# Substitutions in a minibinder against a ChsH2 zinc ribbon protein

The target is a ChsH2 rubredoxin-like zinc ribbon domain-containing protein from Burkholderiaceae.

Target sequence: MELTVFRCTQCGTTLFPARYLCPHCGADQWAATPAGPGTVEETTVVRHRVGAQGAGDAHLASVRTAAGPVVVARLDQALQPGDIVTLALDDAMRVLAHPHAGA

Starting binder: GITIEELIEVTEEAFLEKVKKLLKGEDAEKKVKKYKKEFEKKMKKYKKKAKGEEVEIDMSDFLRLINKTLNKIIDPEFALDIMANPFNIIPG

Folding the sequences together gives this model.
């Protein structure tokens, strides 16, 4: 499912995940909007200890969405700062990022 | 290596530093304690799943990612949910 973010219709504060009241102005009217393409800003890799029989690496990124919020996402491959991704949210509330170049 | 539990502790420290900056006024200390307790409660399942697992990570990269994400957050409860997310997505 494509990631959506939430814009307060009164003050324009945009955030993810949703809140009942806007933390900036106190209004309760939100527009759900697509996060849009994201730009990778910082990356890291979490690896299991060398020599241990463990799961594969987890590639993480902070991603600035076109809609405004920055989110932490798991990448499906190593990417670099500046790369463009498509963001999705799965059933476990994991934010996932995939390369956008195929769009 | 470093344990997942140690990563959680470092993340909690960064989260609470951000929460302290977001919350001002006479009730700030009480609210920070509330968010600390809620963060620890949310992390309990990830600590249990980790079972002392050690990972190799560049801590400066991890902290830069965490702090960059936190710099965009204006709501402590939003920060709580977002800072739990890395530990939801690391297992795999």

Nothing here is measured: all structures and outcomes are computed predictions.

## 1. E53S and I89E

The E53S/I89E mutant is predicted to bind worse than the starting design, which remains the reference. In the reference, binder Glu53 hydrogen-bonds to target His48, and binder Ile89 nestles among target Leu60, Val72, Ala73, Arg74 and Arg94. The mutant cannot be placed reliably. Burying a carboxylate in that partly nonpolar patch is plausibly costly, though losing Glu53 may also matter.

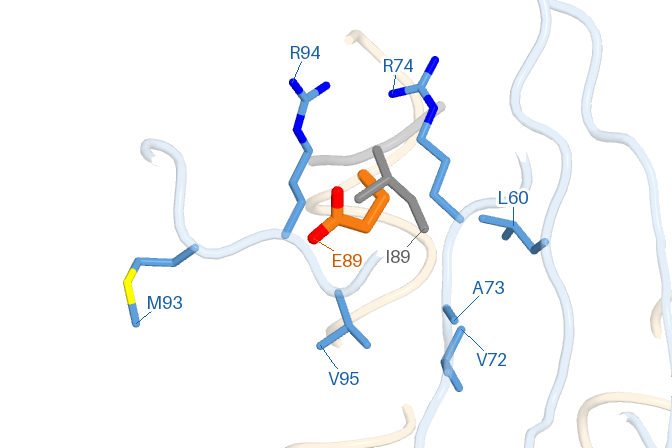
I89E, with the old side chain gray, the new one orange, and target residues including Leu60, Val72 and Arg74 blue. In every panel, a dashed line is a polar contact in that particular model; some don't hold up in repeat predictions, and the text doesn't count them.

## 2. D61L, L65N and F78M

For D61L/L65N/F78M, the computed verdict is an impaired binder, with no dependable docking arrangement. Originally, binder Asp61 meets target Thr44, and binder Phe78 covers target Leu15, Phe16 and Pro17. Binder Leu65, in helix 3, lies across target strand residues including Leu60, Ala61 and Val72. I suspect polar asparagine suits that surface poorly, but the substitutions are not separated.

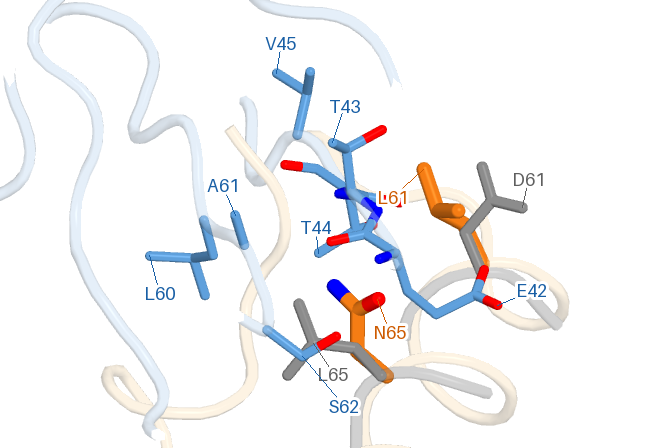
L65N and D61L, overlaid on the earlier pose, near target Thr43, Thr44 and Leu60.

## 3. F62M and I82L

I'd call F62M/I82L a loser for predicted binding. In the reference, binder Phe62 only grazes target Thr44, and binder Ile82 rests against target Pro17. These modest contacts do not explain why two conservative substitutions leave the binder's placement uncertain.

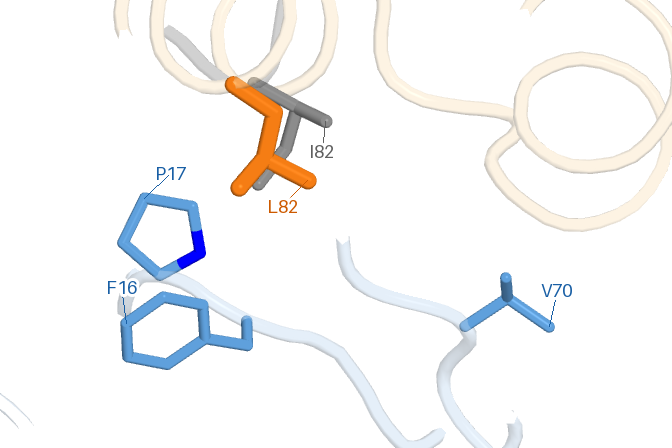
I82L, overlaid on the earlier pose, beside target Phe16, Pro17 and Val70.

## 4. E77Q and F78Q

With E77Q/F78Q, modelled binding improves greatly, and this mutant becomes the reference. In binder helix 4, Gln78 keeps phenylalanine's contacts with target Leu15, Phe16 and Pro17 and adds hydrogen bonds to the backbone of the latter two. Binder Gln77 leans on target Arg19 in place of a backbone hydrogen bond, and binder Asp81 loses its salt bridge to that arginine. An amide can satisfy exposed backbone groups as a phenyl ring cannot, which may contribute, although either substitution could drive the gain.

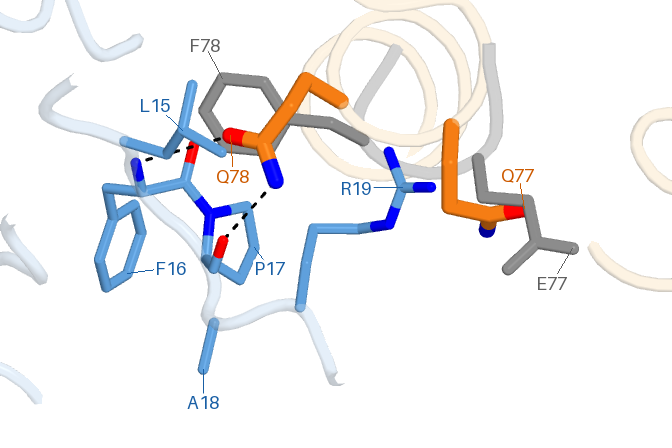
F78Q and E77Q beside target Leu15 through Arg19.

## 5. T69V and I82Q

T69V/I82Q likely favors complex formation, according to the prediction, and both substitutions carry forward. Replacing a hydroxyl with a methyl extends binder position 69 from target Val72 to Val70 and Val71 as well. Binder position 82 leaves target Pro17, with its new glutamine touching target Val71 and hydrogen-bonding to the Val70 backbone. Both seem suited to a strand offering greasy side chains and an available backbone.

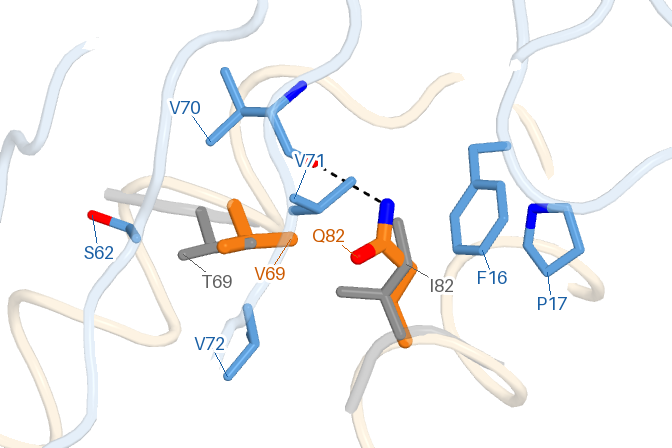
I82Q and T69V near target Pro17, Val70, Val71 and Val72.

## 6. I73A and G92Q

As for I73A/G92Q, predicted binding improves, giving a new reference. Neither new binder loop residue holds a steady target contact, whereas the old Gly92 brushes target Arg74. Elsewhere, binder Val55, Glu56 and Pro91 gain contacts with target His48, Arg49 and Ala58, respectively, while binder Gln78 slips off target Leu15 and Pro17. The benefit may be indirect, since the substituted residues' contacts do not explain it.

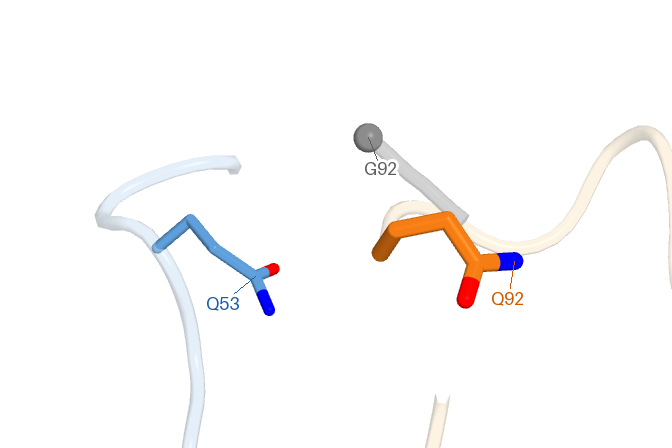
G92Q near target Gln53, with the old binder overlaid on the new pose.

## 7. V69F and I74M

The V69F/I74M mutant is predicted to bind far worse, and its position on the target is unresolved. In the reference, binder Val69 sits against target Val71, and binder Ile74 against target Leu15 and Pro23. A phenyl ring may be too bulky between helix and strand, though flexible methionine could also unsettle the loop.

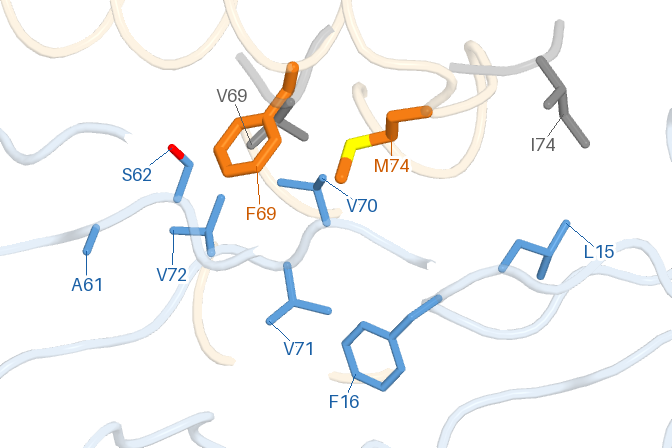
V69F and I74M with target Leu15, Ser62 and Val70 through Val72.

## 8. K68H, P86I and I90V

K68H/P86I/I90V comes out as an equivalent binder in the prediction, so the reference stays. Binder position 68 keeps target Glu42 and trades Ser62 for a hydrogen bond to Glu41. Binder Ile86 touches target Val72 as proline does, and binder Val90 settles closer to target Val46 and Leu60. Losses elsewhere, including binder Glu54's backbone pairing with target Val50, may offset these gains.

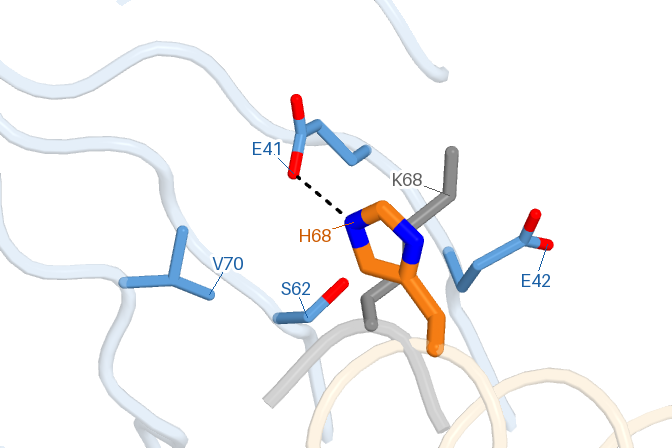
K68H beside target Glu41, Glu42 and Ser62.

## 9. I57N and K72Y

I'd call I57N/K72Y neutral for predicted binding, and neither is kept. Binder Asn57 retains the contact with target Val46 and adds hydrogen bonds to Thr44 and the Val45 backbone. Binder Tyr72 retains target Val70 and adds a hydrogen bond to target Arg64. New hydrogen bonds must repay the cost of displacing water, which may be why these bring no net benefit.

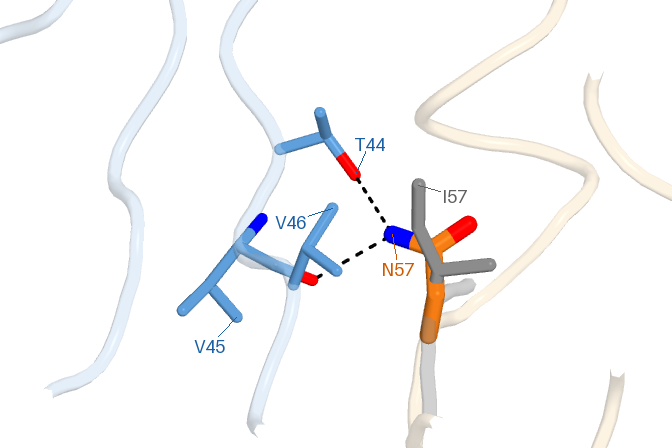
I57N beside target Thr44, Val45 and Val46.

## 10. V69T and Q92G

With the reversions V69T/Q92G, computed binding deteriorates versus the reference. Binder position 69 shifts from target Val71 to Val72, and binder Gly92 skims target Gly54 where glutamine has no lasting partner. This fits a preference for a small nonpolar side chain at 69, but glycine's added flexibility could also be responsible.

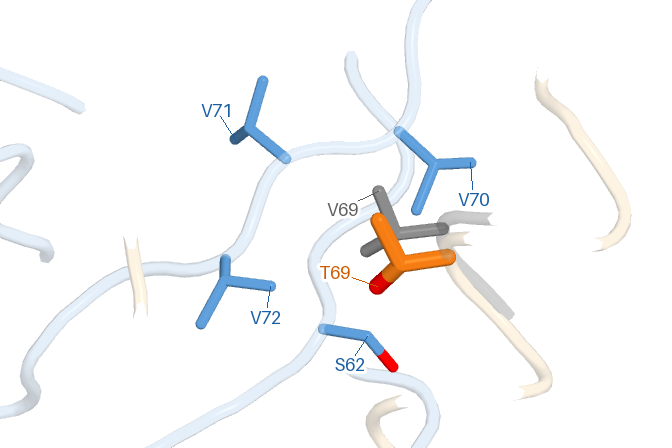
V69T among target Ser62, Val70, Val71 and Val72.

## 11. E56D, L65Q and D75W

E56D/L65Q/D75W is expected to strongly disfavor complex formation, and no trustworthy bound structure emerges. In the reference, binder Glu56 and Asp75 form salt bridges with target Arg49 and Arg19, respectively, while binder Leu65 spans the target's strands. The mutant shortens one acid, removes the other and makes position 65 polar. That echoes mutant 2, again without isolating Leu65.

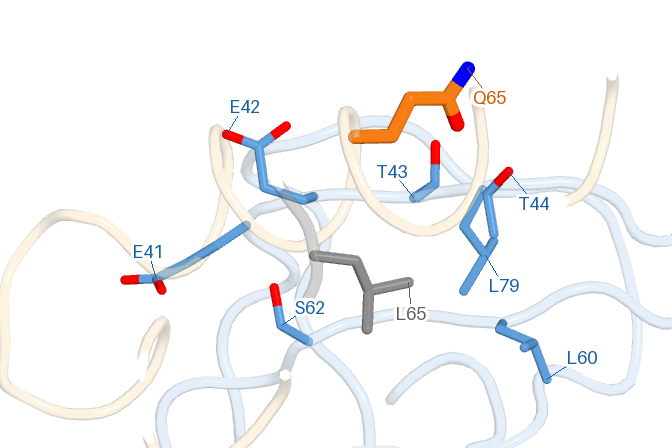
L65Q, overlaid on the earlier pose, near target Glu42, Thr44, Leu60 and Ser62.

## 12. K68R and N85M

In the case of K68R/N85M, modelled binding improves, and the pair joins the reference. Binder Lys68 touches target Glu42 and Ser62, whereas arginine reaches Glu41 and forms a salt bridge with Glu42. Binder Asn85 hardly reaches target Val72, whereas methionine lies against Val72, Arg94 and Val95. Charge pairing and extra nonpolar burial are both plausible contributors.

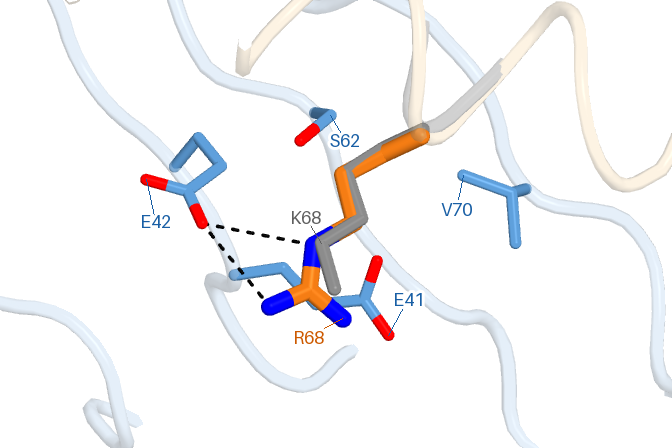
K68R beside target Glu41, Glu42 and Ser62.

## 13. I57V and D61S

The I57V/D61S mutant is predicted to bind about as well as the reference, which stands. Binder Val57 preserves the contact with target Val46 despite being smaller. Binder Ser61 hydrogen-bonds to target Thr44, which aspartate simply touches. Both sites appear to tolerate shorter side chains.

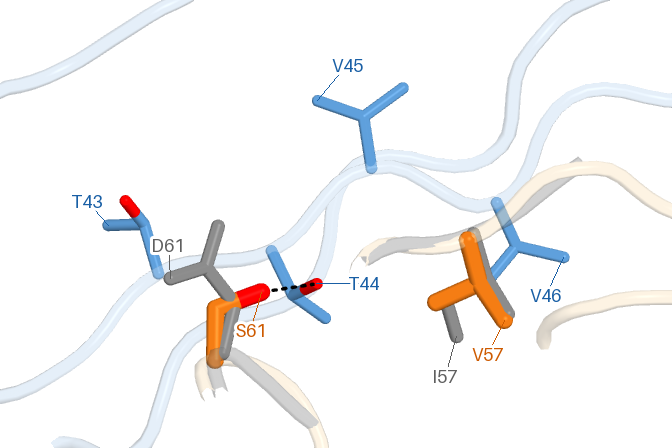
I57V and D61S along target Thr43 through Val46.

## 14. D61K and R68K

For D61K/R68K, the computed verdict is an equivalent binder, and neither is adopted. Binder position 61 loosens its contact with target Thr44. Binder Lys68 stays against target Glu41 and Glu42 but lacks arginine's salt bridge. That hints that Met85 matters more in mutant 12, although D61K clouds the comparison.

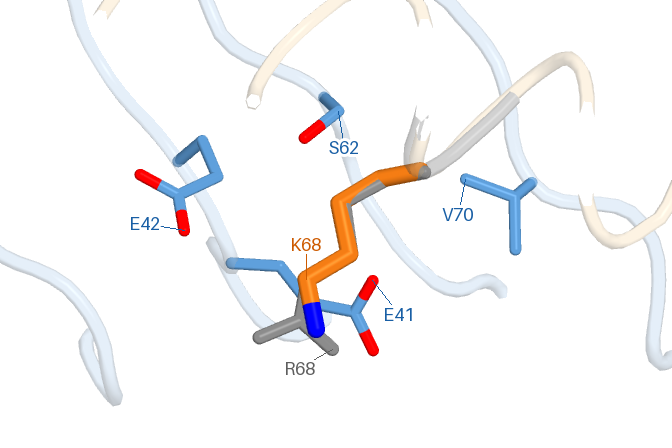
R68K beside target Glu41, Glu42 and Ser62.

## 15. I57V, D61S and P86L

I'd call I57V/D61S/P86L a winner for predicted binding, and it becomes the reference. Binder Val57 again touches target Val46, and binder Ser61 again hydrogen-bonds to target Thr44. That pair alone is neutral in mutant 13, so P86L makes the difference in this background.

Both proline and leucine at binder position 86 contact target Val72, so the partner offers no explanation. Leucine might fit better or regularize helix 4 by restoring a backbone NH. However, mutant 8 removes the same proline, alongside other substitutions, with no net gain, so proline removal may not suffice.

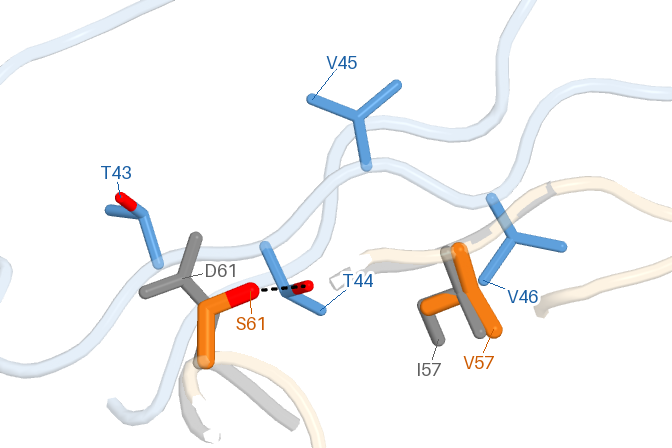
I57V and D61S with target Thr43, Thr44, Val45 and Val46.

## 16. Q78K and I90A

With Q78K/I90A, predicted binding falls below the reference, and both are dropped. Binder Ile90 contacts target Val46 and Leu60, and its backbone hydrogen-bonds to target His48 and Arg74. Alanine merely grazes target Ala58 and Arg74, and neighboring binder Pro91 also loses its hydrogen bond to that arginine. Binder position 78 swaps light contacts around target Phe16 for a hydrogen bond to the target's Val70 backbone. A loosened C-terminal end is a reasonable explanation, but lysine may share the blame.

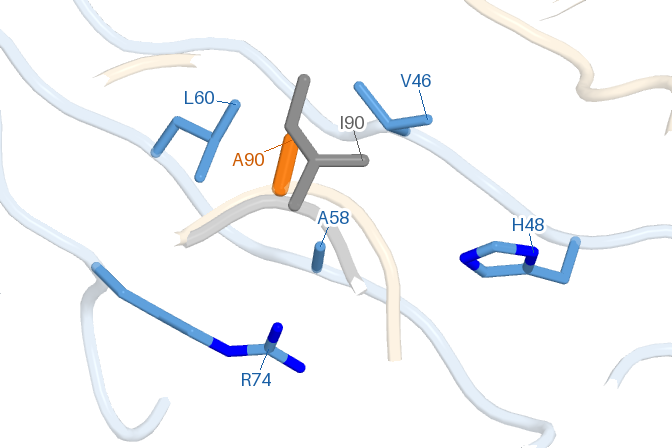
I90A among target Val46, His48, Ala58, Leu60 and Arg74.

## What the predictions favor

The best design is mutant 15, predicted to bind far better than the start, with a confidently modelled interface. It carries I57V, D61S, K68R, T69V, I73A, E77Q, F78Q, I82Q, N85M, P86L and G92Q.

Final sequence: GITIEELIEVTEEAFLEKVKKLLKGEDAEKKVKKYKKEFEKKMKKYKKKAKGEEVEVDMSSFLRLINRVLNKAIDPQQALDQMAMLFNIIPQ

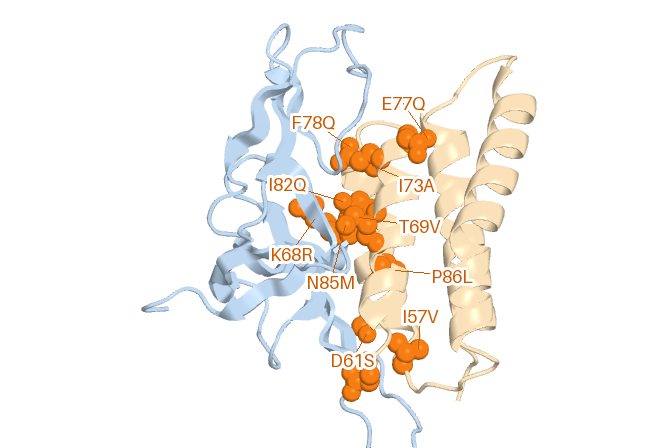
The final complex, with the target pale blue, the binder pale orange, and side chains that differ from the start as orange spheres.

The predictions favor aliphatic side chains over the target's strands: binder Leu65, a compact Val69, and Leu86, Ile89 and Ile90, together covering target Val46, Leu60, Ser62 and Val72. Binder Met85 adds nonpolar contact, ending up against target Phe16 and Pro17.

Around that core, they favor glutamines at binder positions 77, 78 and 82, with Gln82 finally hydrogen-bonding to the backbone of target Phe16 and Val72. Complementary charges line the edges: binder Glu56 and Asp75 face target Arg49 and Arg19, and binder Arg64 and Arg68 face target Glu42 and Glu41. Binder positions 57, 61 and 68 appear fairly tolerant.

Since these substitutions come in groups, the warnings are inferences. The predictions argue against polar residues at binder position 65, an acid at 89, an aromatic ring or hydroxyl at 69, and trimming 90 to alanine.